# Nanobody edits against a Coriobacteriia DUF86 domain-containing protein

The starting nanobody covered a mostly helical surface of a DUF86 domain-containing protein from Coriobacteriia, where acidic side chains lay around a hydrophobic patch of alanine and leucine. All structures were predicted, and the outcomes were computed from their interfaces rather than measured.

Target: MNAKRDDLSRLQEIHDIILQTKRQLRALEFTRSRFCDPDNDEDDLIAEGIMNRVLRVTEEVGRLSDEVSQRYGFEKHAVLGVRNRLAHAYGDVDREIIWAVIEHDFDELLASCALYCEDNGLDLE

Starting nanobody: QLQLVESGGGLVQAGGSMRLSCAASRNVDISFLGWHRQAPGKQRELVAKIGFLGTSYADSVKGRFTISRDNTKNTVYLQMNSLKVEDTAVYYCAAAGSGDIRLYWGQGTQVTVSS

Predicted structure:
């Protein structure tokens, strides 16, 4: 058993955040335009919540071991670039880039999690 | 229902080149997990992956292999140059559907590099 928070715990968190976010976006019918250019306070607050989900995912990916990242294709260094954009307080956040992460990378991350689970005989639910 | 069809494997001399192709049977949004290989008695390993954030390669193939993707054909390619005997393996492509974590694997194509 690993003494540190192990890769499995991080993969579980990545998986759960992505699935929860996708479920909520679908339920709310929250579109790209509502995310990138909200026209009311509720959508603006929801959009900030979604950006925090992406931040949490990128943080967990960045903490995966190099072995798991390379073996399962988590692209740890590229993901840290996205995380750093989200963490900076002094420039405009490019919401189009964040939305592209949600539309494209979330599915790729889920697939990488599934590959890890298949190799290790696990199920993340 | 989604099928992945690999092609391009076979026998090649060390130092030679070979190109593998993997086509998805449906023209739907899919996430290619790239190319993997499994040599006898070894664990399957990721060889190359192409995604939105860029490409990645196993250290053992960097500079020799190139992955590419044609989204209009739902096809990924693996160009393998300067092949070595240790590249001998069954090569698989893998993918998952959009919003679905079910994994799909191709049948595998044998690549044999002779000295």
């Amino acid at each position: 058993m690993n003494a540190k928070r192990d890769d499995l715990s991080r993969l579980q968190e990545i998986h759960d955040i992505i699935l929860q976010t996708k479920r909520q976006l679908r339920a709310l019918e929250f579109t790209r335009s509502r995310f990138c250019d909200p026209d009311n306070d509720e959508d603006d607050l929801i959009a900030e919540g979604i950006m925090n989900r992406v931040l949490r995912v990128t943080e967990e990916v960045g903490r995966l071991s190099d072995e798991v990242s390379q073996r399962y294709g988590f692209e740890k260094h590229a993901v840290l670039g996205v995380r750093n954009r989200l963490a900076h307080a002094y420039g405009d956040v490019d919401r189009e880039i964040i939305w592209a992460v949600i539309e494209h990378d979330f599915d790729e991350l889920l697939a990488s999690c599934a590959l890890y689970c298949e190799d290790n005989g696990l199920d993340l639910e | 229902q989604l099928q992945l069809v690999e092609s391009g494997g076979g026998l090649v001399q060390a130092g030679g080149s070979m190109r593998l192709s993997c086509a998805a049977s449906r023209n739907v949004d899919i996430s290619f997990l790239g190319w993997h290989r499994q040599a006898p008695g070894k664990q399957r390993e990721l060889v190359a992956k192409i995604g939105f954030l860029g490409t990645s390669y196993a250290d053992s193939v960097k500079g020799r292999f190139t992955i590419s993707r044609d989204n209009t054909k739902n096809t990924v390619y693996l160009q393998m140059n300067s092949l070595k005997v240790e590249d001998t393996a069954v090569y698989y492509c893998a993918a998952a559907g959009s919003g679905d974590i079910r994994l799909y694997w191709g049948q595998g194509t044998q690549v044999t590099v002779s000295s």

Numbering is sequential along each chain, not by an antibody scheme. Each variant was made from the parent sequence, the best nanobody up to that point.

1. G54P/Y57D, both in CDR2, scored far below the starting sequence. Binder Gly54 had only grazed target Glu75, and binder Tyr57 had no steady partner, so lost contacts do not explain why the variant could not be placed reliably. Proline may have strained the loop, or aspartate may have suited the acidic surface poorly.

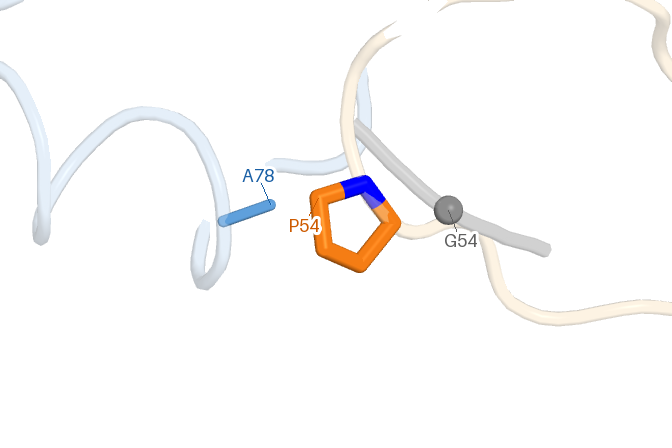
G54P near target Ala78, with the old side chain gray, the new one orange and the target blue. These views use one predicted model apiece and draw its polar contacts as dashes; only those that persist from model to model count as bonds in the text.

2. L53P/S98R, in CDR2 and CDR3, made predicted binding much weaker and left the pose uncertain. Binder Leu53 had rested against target Ala78, Val79 and Asp105, while binder Ser98 had hydrogen-bonded to target Asp107. The edits may have disturbed both loops' footholds.

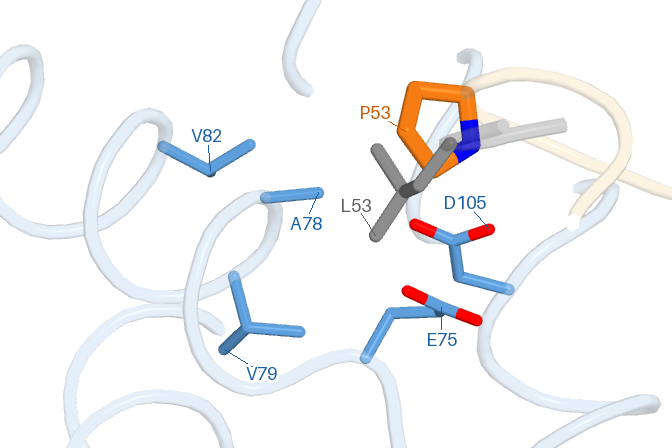
L53P among target Ala78, Val79 and Asp105.

3. K49E/S98E, in CDR2 and CDR3, was predicted to destabilize the complex severely. Binder Lys49 had formed a salt bridge with target Glu108 and a hydrogen bond to the target's Gly73 backbone. No dependable pose emerged, plausibly because the new glutamates would face like charges at target Glu108 and Asp107.

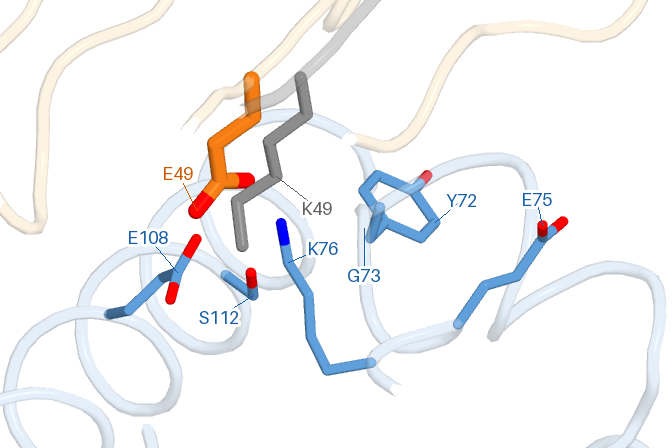
K49E near target Gly73, Glu75 and Glu108.

4. L33I, in CDR1, scored about level with the parent sequence and was not kept. Isoleucine lay against target Ala111 as leucine had, suggesting that either aliphatic shape fitted. Binder Ser31 lost its packing against target Glu108 at no evident cost.

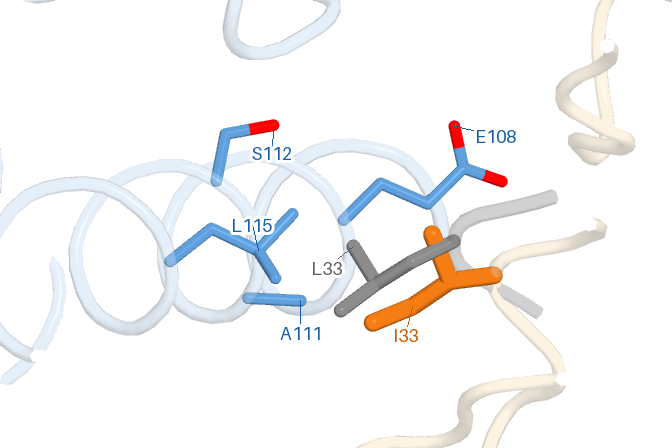
L33I beside target Ala111 and Leu115.

5. L33W/G99N, in CDR1 and CDR3, underperformed badly in silico, with no clear binding arrangement. Tryptophan may have been too bulky beside target Ala111. Alternatively, replacing flexible binder Gly99 may have disrupted its backbone hydrogen bond to target Asp107.

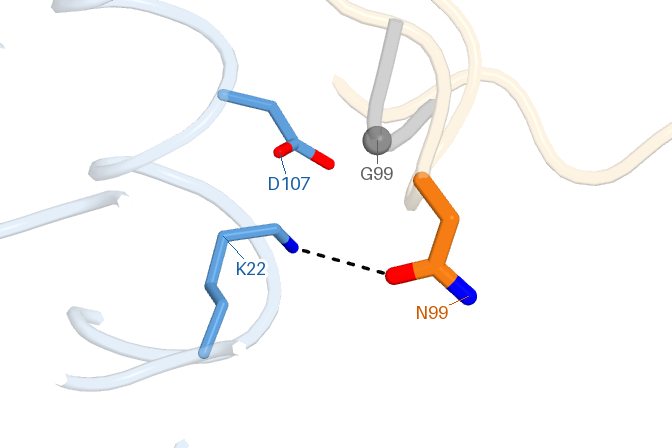
G99N near target Lys22 and Asp107.

6. With K49L/G51N, both in CDR2, the modelled interaction got much weaker, and the nanobody's placement was unresolved. Leucine could not reproduce the lysine's salt bridge or hydrogen bond. Asparagine added bulk where binder Gly51 had just brushed target Glu108, so either edit could have been responsible.

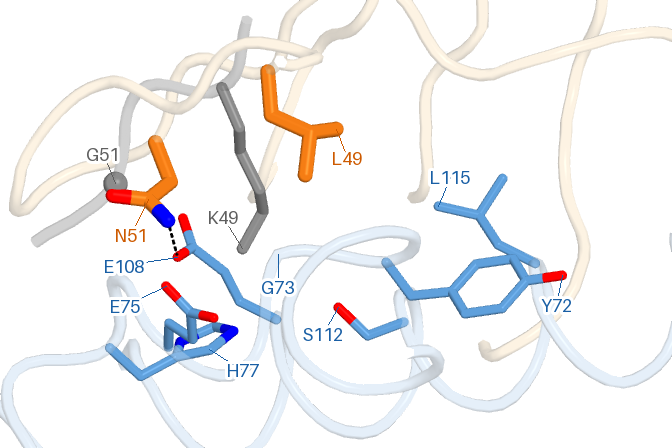
K49L/G51N near target Gly73, Glu75 and Glu108.

7. G54K/A58D, both in CDR2, scored below the parent sequence and gave no trustworthy pose. Neither original residue had made substantial target contact, leaving the drop unexplained. The loop may have preferred glycine at binder position 54.

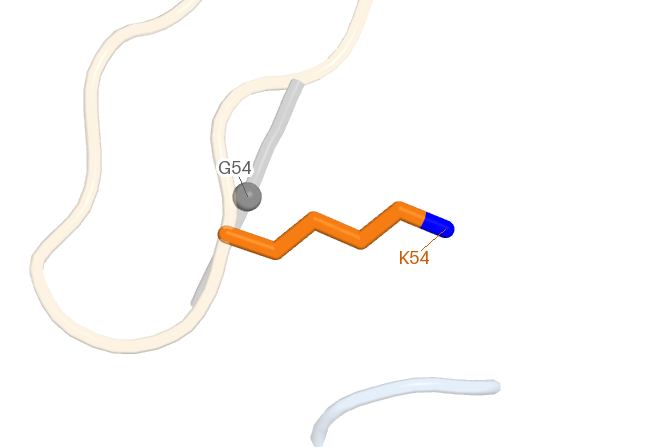
G54K, with no target residue close enough to draw.

8. A96Y/I101V, both in CDR3, made predicted binding stronger and became the parent sequence. Where alanine had scarcely reached target Ala111, tyrosine packed against both it and target Leu110. Valine gave up the isoleucine's faint contacts with target His15, Leu110 and Ala114. Better coverage of the hydrophobic patch by the ring was the likely benefit, although the edits were not separated.

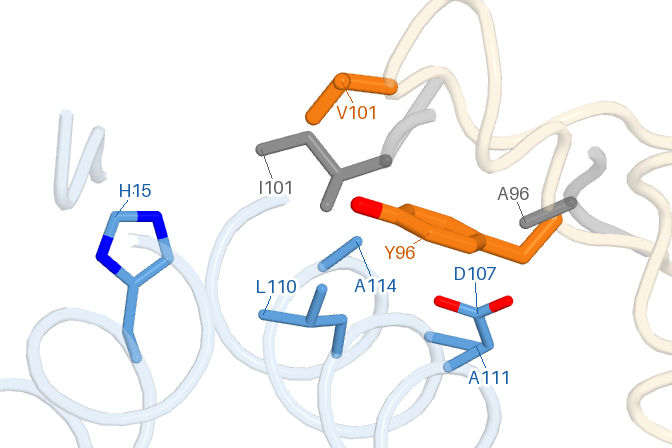
A96Y/I101V with target His15, Leu110, Ala111 and Ala114.

9. S56K/Y96V, in CDR2 and CDR3, scored far below the new parent sequence, and no convincing pose was found. Binder Ser56 had hydrogen-bonded to target Glu75, an arrangement that the longer lysine may not have fitted despite its complementary charge. Valine probably lacked the tyrosine's reach across target Leu110 and Ala111.

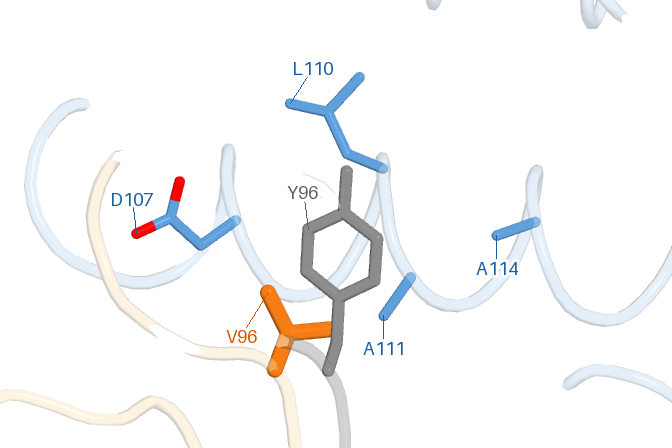
Y96V facing target Leu110 and Ala111.

10. L33M/G54S, in CDR1 and CDR2, underperformed in silico. Methionine lost the leucine's packing against target Ala111, while serine gained only a glancing contact with target Glu108. Binder Ser31 and Phe32 picked up contacts, but binder Phe52 lost its backbone hydrogen bond to target Glu108 and binder Leu53 left target Ala78, suggesting a less favorable seating.

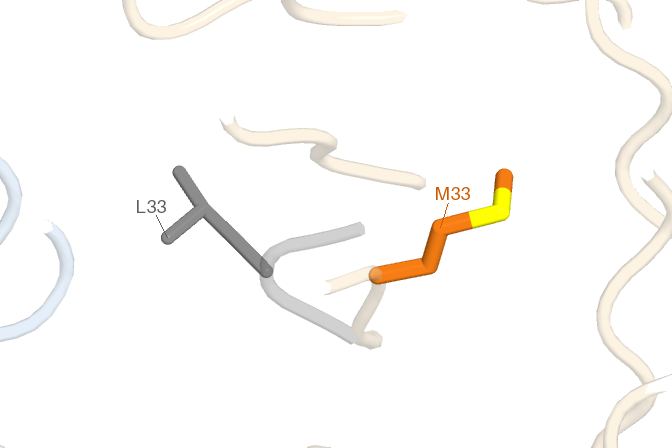
L33M, with the old binder laid onto the new pose and no target residue close enough to draw.

11. L53R, in CDR2, was predicted to stabilize the complex greatly and was carried forward. Arginine kept the leucine's packing against target Ala78 and Asp105 and added a salt bridge to that aspartate. Binder Lys49 also gained a salt bridge with target Glu75. This lone edit suggested that the site suited a long hydrocarbon stem ending in a positive charge.

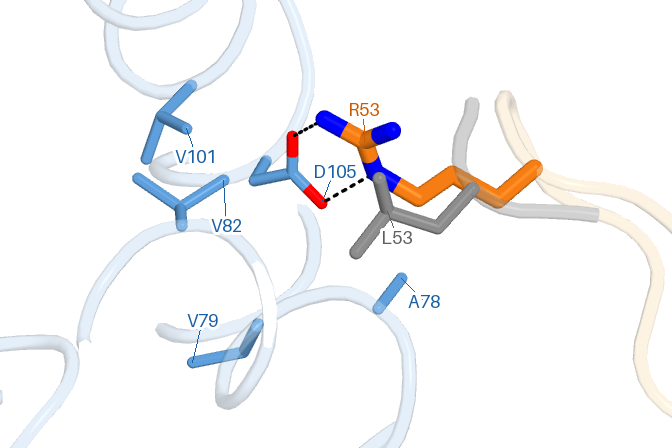
L53R among target Ala78, Val82 and Asp105.

12. G97N/V101L, both in CDR3, outperformed the parent sequence in silico and replaced it. Leucine reached target Leu19, whereas the shorter valine had no steady partner. Binder position 97 made no lasting contact before or after, though neighboring Ser98 gained a hydrogen bond to target Asp107. The hydrophobic contact, a change in loop shape, or both may have outweighed losses elsewhere, including binder Lys49's hydrogen bond to target Gly73.

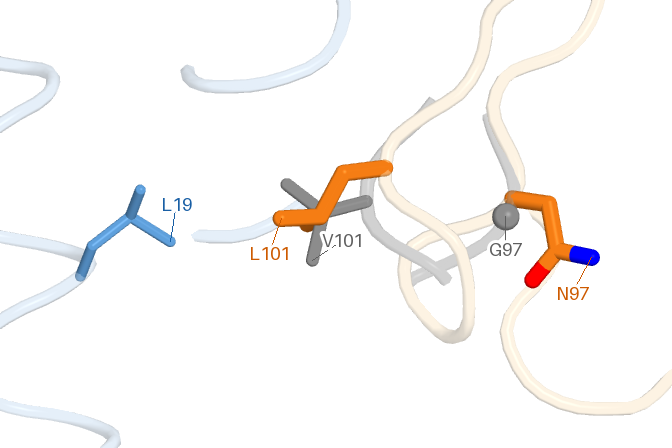
G97N/V101L with target Leu19.

13. With F52Q/Y96L, in CDR2 and CDR3, predicted binding was much weaker. Glutamine still met target His104, but the backbone hydrogen bond to target Glu108 disappeared. Leucine touched target Asp107 and Ala111, losing the tyrosine's contacts with target Leu110 and Ala114. Removing either aromatic ring could have loosened the fit.

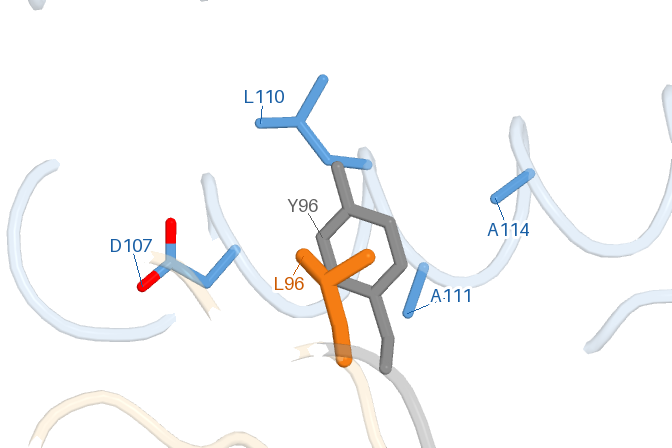
Y96L beside target Asp107, Leu110, Ala111 and Ala114.

14. S98Y, in CDR3, weakened the modelled interaction. Tyrosine still leaned on target Asp107 but lost the serine's hydrogen bond to it. Its hydroxyl probably sat too far from the backbone to engage the same carboxylate.

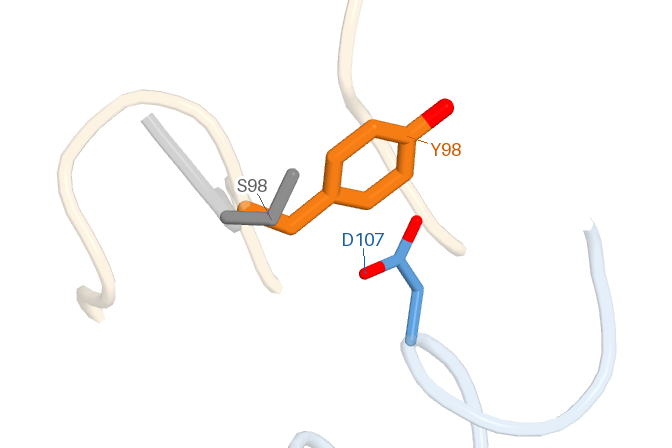
S98Y next to target Asp107.

15. R53Y/S56H, both in CDR2, scored far below the parent sequence. Tyrosine replaced the salt bridge to target Asp105 with a hydrogen bond and packing, and no longer touched target Ala78. Histidine lost the serine's hydrogen bond to target Glu75, which also lost its salt bridge with binder Lys49. Poorer pairing with these acids probably contributed.

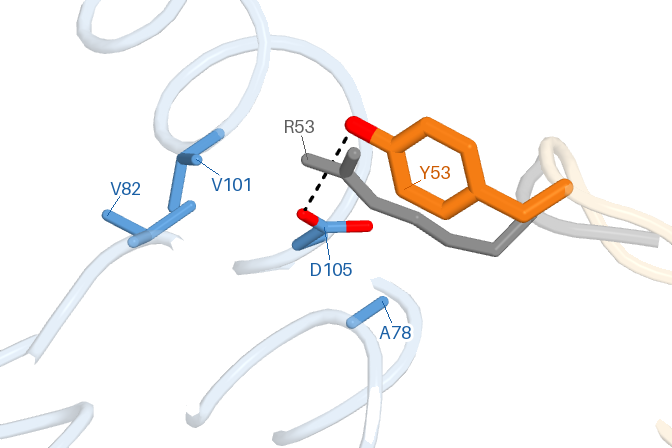
R53Y near target Ala78 and Asp105.

16. F52L/Y96I, in CDR2 and CDR3, was predicted to destabilize the complex sharply. Leucine preserved the phenylalanine's contacts and added target Ala100, while isoleucine traded target Ala114 for Asp107. Binder Leu103 and Trp105 stopped packing against target Glu118. These modest shifts only partly explain so large a drop, though aromatic shape may again have mattered.

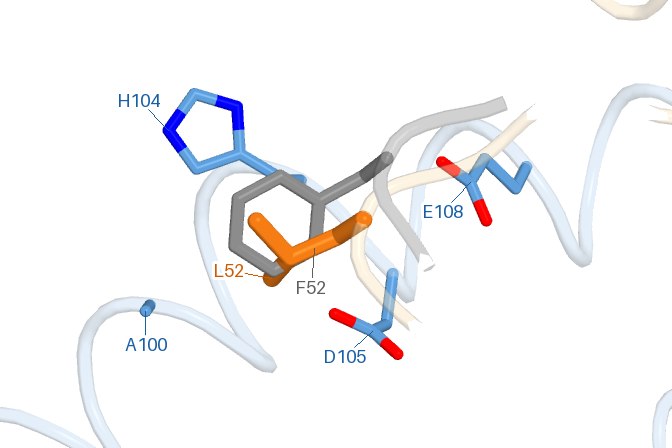
F52L near target Ala100, His104 and Glu108.

The best design was variant 12, which carried L53R/A96Y/G97N/I101L relative to the start. Its predicted binding was far stronger than the starting nanobody's, and its interface was modelled with confidence.

Final nanobody: QLQLVESGGGLVQAGGSMRLSCAASRNVDISFLGWHRQAPGKQRELVAKIGFRGTSYADSVKGRFTISRDNTKNTVYLQMNSLKVEDTAVYYCAAYNSGDLRLYWGQGTQVTVSS

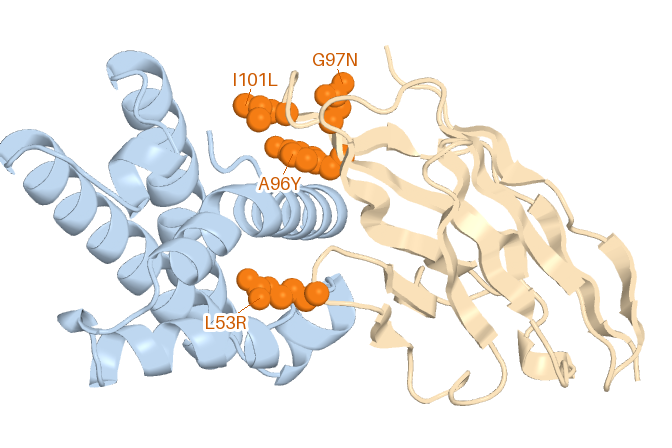
The final complex, with the target pale blue, the binder pale orange and side chains that differ from the start as orange spheres.

The predictions favored a binder that paired with the target's acids. In CDR2, that meant Arg53 for target Asp105, the clearest single gain, along with Lys49 for target Glu75 and Glu108. Small hydroxyl side chains at binder positions 56 and 98 supplied hydrogen bonds to target Glu75 and Asp107, respectively. The unedited framework residues Gln43 and Arg44 engaged target Arg71 and Glu118.

For packing, the predictions favored aromatic binder Tyr96 across target Leu110, Ala111 and Ala114, binder Phe52 against target His104, and binder Leu101 against target Leu19, although all were tested only in paired edits. Leucine or isoleucine suited binder position 33, and the binder's unedited Leu103 and Trp105 covered target Leu115. The predictions disfavored variants with added acidic residues, prolines in CDR2, replacements for binder Gly54, larger side chains at binder position 98, or nonaromatic substitutes for binder Phe52 and Tyr96.